The target is a P-loop NTPase from a Rhodothermales bacterium.

Target sequence: MFDVDPHDAGVVTVVSGKGGVGKSVVAVNLAVSLAREGRRIALIDADAGQGSCAYLLGHGSDVRLVSPDPSLDAGEALDFLESSLIQLRDWADLVLIDAPAGIGTLVRWALDRSDSGLLVLVDEPTAVADAYALVKMTWRLDPAFPFAGVVNMADSAVEAADVVERFSSLTSHFLDRKILYAGWVPFSDAMRQSVRRQVPAAATDRAMSRVFGDLAGRVRCGVFPTLAPLAMN

Starting nanobody, numbered sequentially along the chain: QVQLQESGGGLVQAGGSLRLSCAASGNIRSLKFIGWYRQAPGKEREFVAGIHRDYLAYADSVKGRFTISRDNAKNTVYLQMNSLKPEDTAVYYCAARPIGADSLYWGQGTQVTVSS

The two are predicted to dock like this:
């Protein structure tokens, strides 16, 4: 039985292979940027034990954040997330899922429920290896699943594009598929201060607002190729 | 459970064309993935082309020659194969995965033979 309304919000999961790459910071600032454009944005924090998105988001944002209670066991957390996603897709224009790092059950659930994945990369060999494992796992069951890479803590757009191109060369060679390039986030004192102050830099810093505005535009307007001439559902 | 039935295979000369069809039970729009794999003699089954929601992908070996399409009203996916080569000789399988499934569902397969 068809159980997804054609007018339900799209779902994008923000993923990384490894912790410590700034994935949740990217997810929160992207959500804030989209919400500041006047869109109804839901953010699901799928890391039941951490609550990182609530801390990073702070108060006074228009983003609707959902986190499982940290006391829930894994099955309870998954049931809560599933129910929340159904409800949020009915309300939102776009749902972002901040998946835990790695290849565990919650990441697999998130990707299975998503239209696309935003892969947060840094130019670090173990982070690249872990991102490769995540992409390989996903494409084994869903070979057309679209990923776009965003390179965090990059020194320039050229260097960031090179990171994604090197990653895509690896996946092309071994997995016969490539990821797309979504953009990059520079090192920024405003980003460091935003974490300490619990106020997202996309809302308060002019340079970071532009960075995440550009990323939001790519996510919204489709770095991802779509079927022609079919419309998005 | 999804049931898949392929048709359209056959014998064709190199440089020729074939169109494969995959009729699916149920609502094809509810599938997370639907697409085509192939298995040549002595080789492992490999991805050819697929549709994820409204996004599509092709194996590098078939880009520019094969086109996947979907007709939601007929619950059918098509693979248009042009400029066929002897290397394209294989059994072609339709495969699909509903949301939440942990494996692909497979059709019976249809033989494509490309003579040189």
């Amino acid at each position: 039985m068809f159980d997804v309304d054609p007018h339900d919000a799209g779902v994008v999961t923000v993923v990384s292979g490894k912790g410590g790459v700034g994935k949740s910071v990217v997810a929160v600032n992207l959500a804030v940027s989209l919400a500041r454009e006047g869109r109804r944005i839901a953010l699901i924090d799928a890391d039941a034990g951490q609550g990182s998105c609530a801390y990073l988001l702070g108060h006074g944002s228009d983003v609707r954040l959902v986190s499982p209670d940290p006391s829930l066991d894994a099955g309870e957390a998954l049931d809560f997330l599933e129910s929340s996603l159904i409800q949020l897709r009915d309300w939102a224009d776009l749902v972002l899922i901040d998946a835990p790092a790695g290849i565990g059950t919650l990441v697999r659930w998130a990707l299975d429920r998503s239209d696309s994945g935003l892969l947060v990369l840094v130019d670090e060999p173990t982070a690249v290896a872990d991102a490769y494992a995540l992409v390989k796992m996903t494409w084994r069951l869903d070979p057309a699943f679209p990923f776009a890479g965003v390179v965090n803590m990059a020194d320039s757009a050229v260097e960031a594009a090179d990171v994604v191109e090197r990653f895509s060369s690896l996946t092309s060679h071994f997995l016969d598929r490539k990821i797309l390039y979504a953009g990059w986030v520079p090192f920024s004192d405003a980003m460091r201060q935003s974490v300490r102050r619990q106020v997202p830099a996309a809302a308060t810093d002019r340079a970071m607002s532009r960075v995440f505005g550009d990323l939001a535009g790519r996510v919204r307007c489709g770095v991802f190729p779509t079927l022609a001439p079919l419309a998005m559902n | 459970q999804v049931q898949l039935q392929e048709s359209g295979g056959g014998l064709v000369q190199a440089g020729g064309s074939l169109r494969l069809s995959c009729a699916a039970s149920g609502n094809i729009r509810s599938l997370k993935f639907i697409g085509w794999y192939r298995q040549a003699p002595g080789k492992e089954r490999e991805f050819v082309a697929g549709i994820h929601r409204d996004y599509l992908a092709y194996a590098d070996s078939v880009k520019g020659r094969f086109t996947i399409s979907r007709d939601n009203a007929k619950n059918t996916v098509y693979l248009q194969m042009n400029s066929l080569k002897p290397e394209d000789t294989a059994v072609y399988y339709c495969a699909a995965r509903p949301i939440g499934a942990d494996s692909l569902y497979w059709g019976q397969g249809t033989q494509v033979t490309v003579s040189s």

All structures and binding effects described here are computational predictions, not measurements.

## Y55L

In the modelled complex, the Y55L mutant binds less favorably than the starting design, which remains the reference. The binder's Y55, in CDR2, lies against target residues P146, F224, P225 and T226. Leucine keeps only P146, and the binder shifts position. A broad aromatic ring probably covers this largely nonpolar patch better than a shorter, branched side chain.

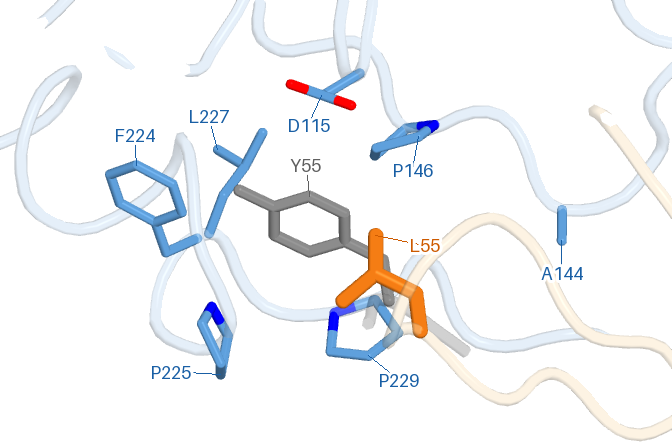
Y55L near target residues P146, F224 and P225, with the old side chain in gray, the new one in orange and the target in blue. These views use one predicted model apiece and draw its polar contacts as dashes; the discussion ignores those that don't recur across predictions.

## D54Y

The D54Y mutant is expected to bind less avidly than the reference, so the aspartate stays. In CDR2, D54 only grazes the target's T226. Tyrosine packs against target V4 and makes a backbone-to-backbone hydrogen bond with L227. These added contacts do not explain the setback.

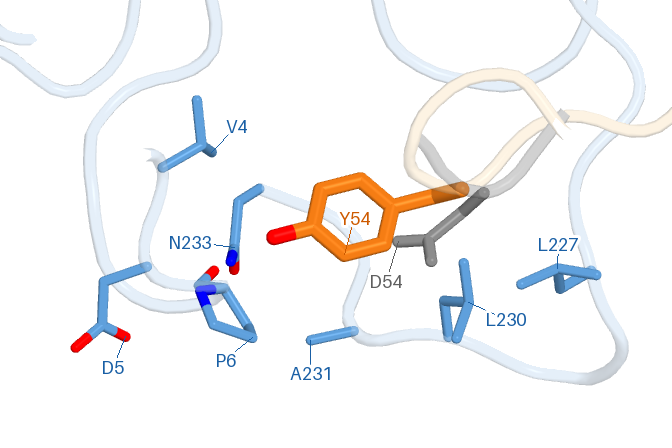
D54Y with target residues V4 and L227 and their neighbors.

## D54M

The binder with D54M is predicted to underperform the reference and is set aside. Methionine reaches the target's P225, but the binder moves and its Y55 loses contact with T226. Both replacements at position 54 are larger and uncharged, which suggests that a small, polar or acidic residue suits this part of the loop.

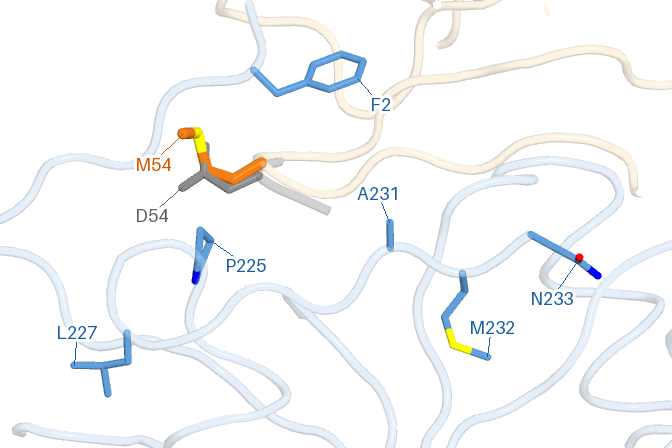
D54M with target residues including P225, L227 and M232.

## L31I

The modelled L31I mutant binds more favorably than the reference and takes its place. L31, in CDR1, has no lasting contact with the target, whereas isoleucine packs against M1 and F2 at the target's N terminus. The binder settles differently, bringing its A24 against F2 and its I34 against M1. In exchange, its Y55 leaves P225 and T226, and its R97 loses a hydrogen bond to the backbone of L141.

Isoleucine is the same size as leucine but branches closer to the backbone. That shape may help CDR1 accommodate the hydrophobic N terminus, apparently outweighing the losses.

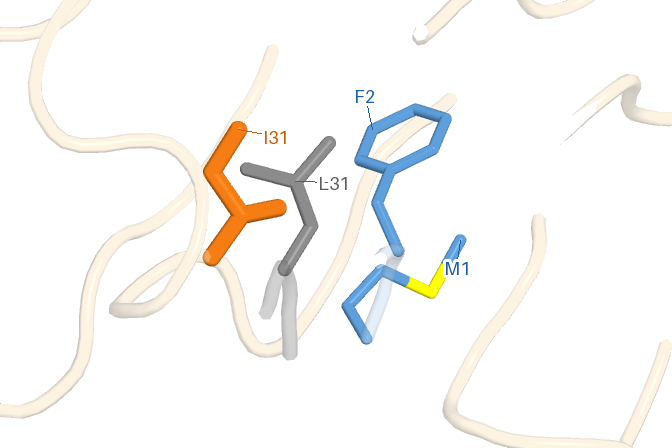
L31I with target residues M1 and F2.

## A59L

The A59L mutant is predicted to bind about as well as the reference, which stays at L31I alone. A59, in CDR2, brushes the target's D176 and R177. Leucine packs against D176, while the binder's neighboring D60 stops doing so. One contact seems simply to replace another, and a charged partner offers leucine little hydrophobic surface.

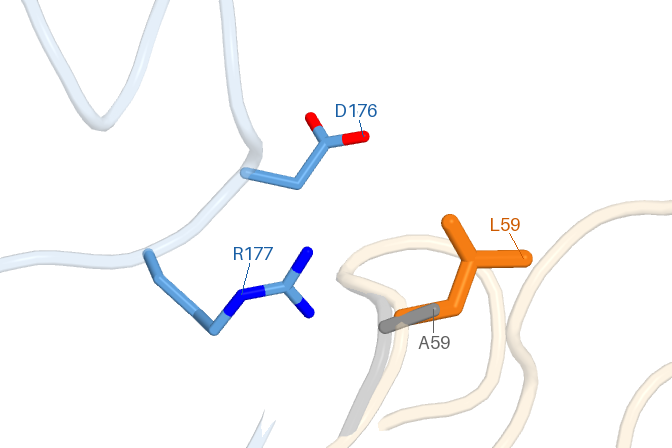
A59L with target residues D176 and R177.

## A59V

The binder with A59V is expected to match the reference, and alanine is retained. Like leucine, valine takes over the packing against target D176 from the binder's D60. Farther away, the binder's A24 loses F2 and its I31 loses M1, without an evident cost. Extra nonpolar bulk at position 59 appears tolerated but unrewarded.

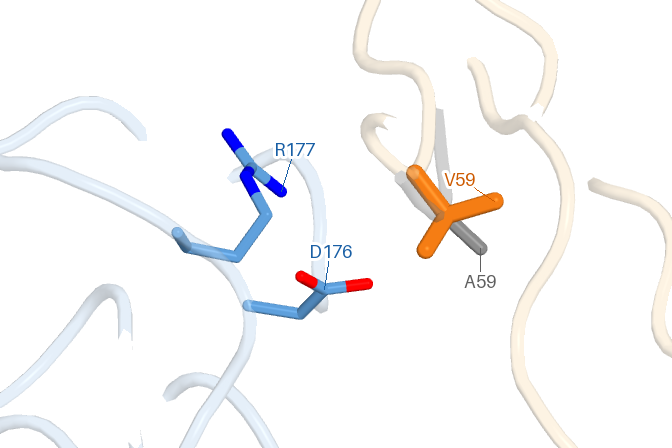
A59V beside target residues D176 and R177.

## R29K

In the computed complex, the R29K mutant binds as favorably as the reference and is not carried forward. R29, in CDR1, makes only glancing contact with the target's D3. Lysine packs against D3 and forms a salt bridge, while the binder's D60 comes away from D176. Both side chains are positive, so either can plausibly complement this aspartate.

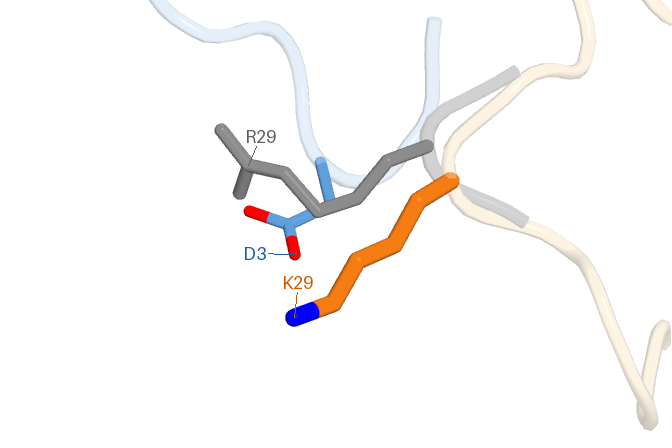
R29K with target residue D3.

## R97L

The R97L mutant is expected to bind more avidly than the reference, making L31I/R97L the new reference. R97, in CDR3, forms a salt bridge with the target's D112 and packs against L141. Leucine gives up the charge pair but packs against both L141 and D142.

The binder's K32 now forms a salt bridge with D112, shedding its hydrogen bonds to the L111 and D112 backbones and its contact with F145. The binder's H52 gains a hydrogen bond to the S114 backbone. A reasonable reading is that leucine makes a better nonpolar partner for L141, and that arginine is dispensable because K32 can take over its charge pairing.

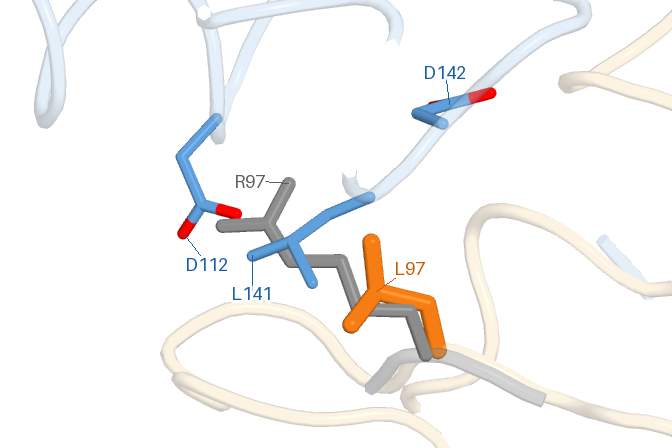
R97L with target residues D112, L141 and D142.

## D102V

The binder with D102V is predicted to match the reference, so the swap is not kept. Aspartate and valine at this CDR3 position both merely skim the target's L141, though the binder's Y55 regains T226 elsewhere. Position 102 is probably too peripheral for its charge to matter much.

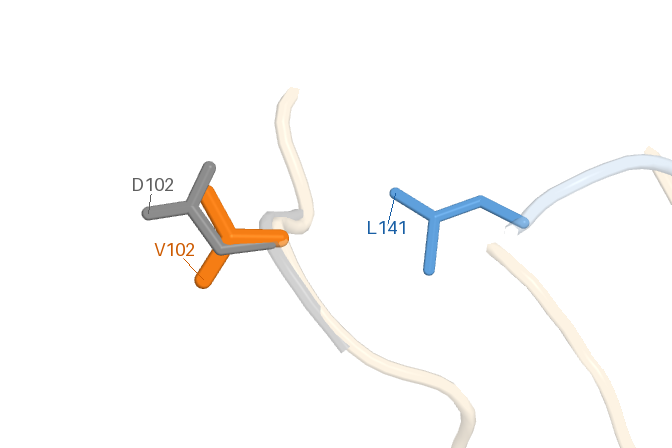
D102V with target residue L141.

## Y55L again

Modelled on the L31I/R97L background, the Y55L mutant binds less favorably than the reference, and tyrosine stays. Here Y55 rests on the target's P146, F224 and L227, and leucine again holds only P146. The binder's K32 recovers its hydrogen bond to the D112 backbone, while H52 loses its bond to S114. F224 is lost in both backgrounds, supporting the idea that the ring's reach matters.

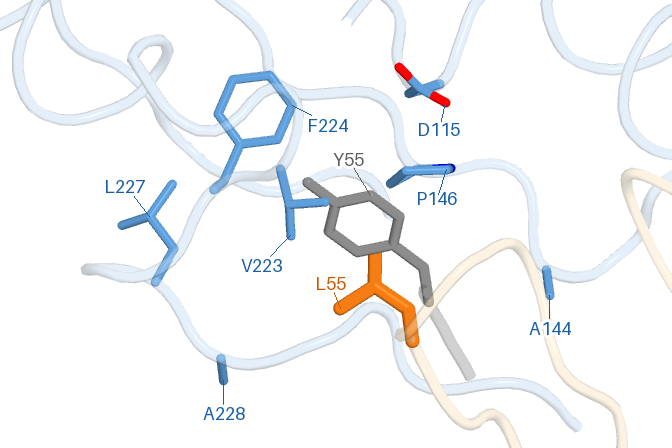
Y55L with target residues including P146, F224 and L227.

## A57S

The A57S mutant is predicted to bind about as well as the reference, which is unchanged. Alanine and serine at this CDR2 position both pack against the target's A144. Serine seems small enough to fit, but its hydroxyl finds no hydrogen-bond partner on the target.

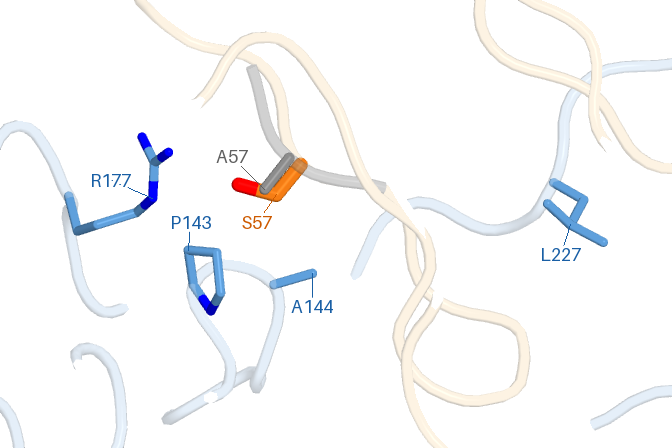
A57S with target residues P143, A144, R177 and L227.

## I99V

The binder with I99V is expected to perform on a par with the reference, so isoleucine remains. Either residue at this CDR3 position packs against the target's R113, suggesting that isoleucine's extra carbon adds little. The binder's R53 also comes to rest on S114 and moves away from the like-charged R89, with no clear predicted benefit.

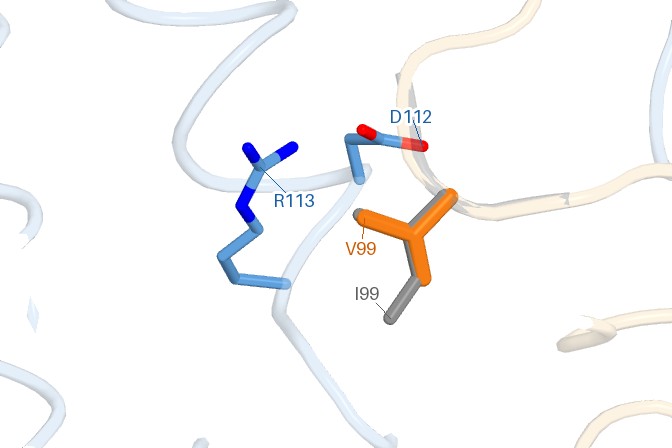
I99V with target residues D112 and R113.

## A57G

As modelled with the target, the A57G mutant binds as favorably as the reference and is not adopted. Without a methyl group, position 57 hardly reaches the target's A144. Meanwhile, the binder's R53 gains S114 and leaves R89, and its Y55 picks up T226. Since glycine, alanine and serine fare alike, the side-chain contact with A144 is probably minor.

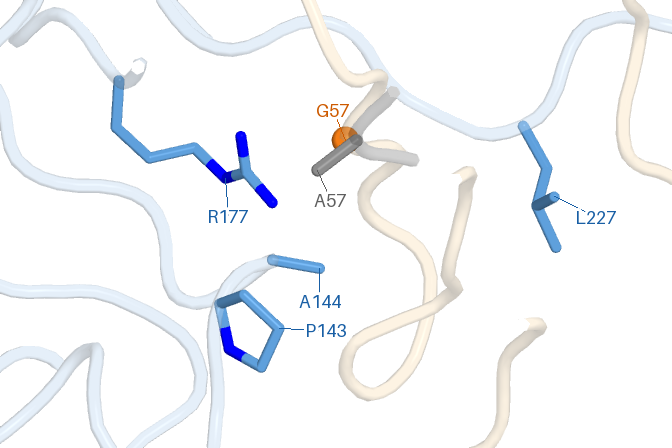
A57G near target residues P143 and A144.

## S103A

The S103A mutant is expected to bind about as well as the reference, and serine is kept. Both residues sit in CDR3 at the fringe of the target's L141, so the hydroxyl appears to contribute little. A new hydrogen bond from the backbone of the binder's Y58 to target R177 does not change the overall prediction.

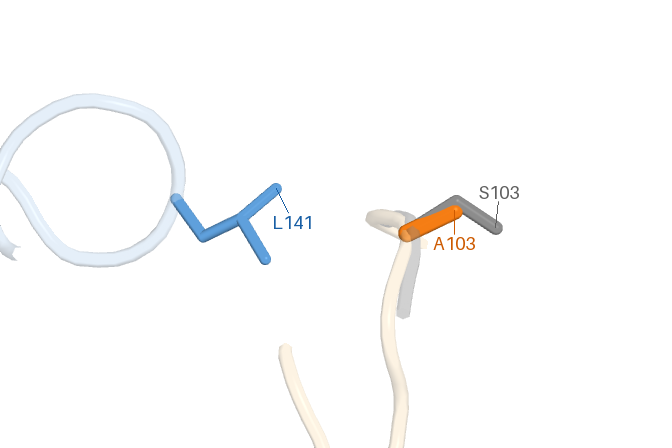
S103A with target residue L141.

## The resulting design

The best design is L31I/R97L. It is predicted to bind far better than the starting nanobody, and its interface is modelled with confidence.

Final sequence: QVQLQESGGGLVQAGGSLRLSCAASGNIRSIKFIGWYRQAPGKEREFVAGIHRDYLAYADSVKGRFTISRDNAKNTVYLQMNSLKPEDTAVYYCAALPIGADSLYWGQGTQVTVSS

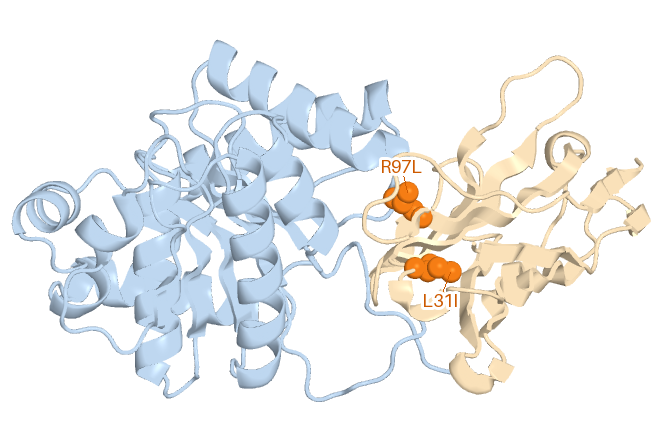
The whole final complex, with the target in pale blue, the binder in pale orange and the side chains that differ from the start as orange spheres.

## What this target wants

The predictions favor nonpolar side chains at three sites: isoleucine at binder position 31 for the target's N terminus, leucine at 97 for L141, and tyrosine at 55 for P146, F224 and L227. In the final model, the binder's A24, I34 and V77 also pack around the target's M1 and F2, while F33 and F47 cover P143.

Polar contacts complete the interface. The binder's R29, K32 and R53 pair with target D3, D112 and D115, respectively. Its H52 hydrogen-bonds to D142 and the S114 and D115 backbones, and its G100 backbone bonds to D112. Of these binder positions only 29 is varied, and it accepts lysine, so the importance of the rest is inferred from structure alone.

The swaps tried at binder positions 57, 59, 99, 102 and 103 make little predicted difference. The predictions argue against trading the ring at 55 for leucine, or replacing D54 with a bulky residue such as tyrosine or methionine, even when that adds contacts.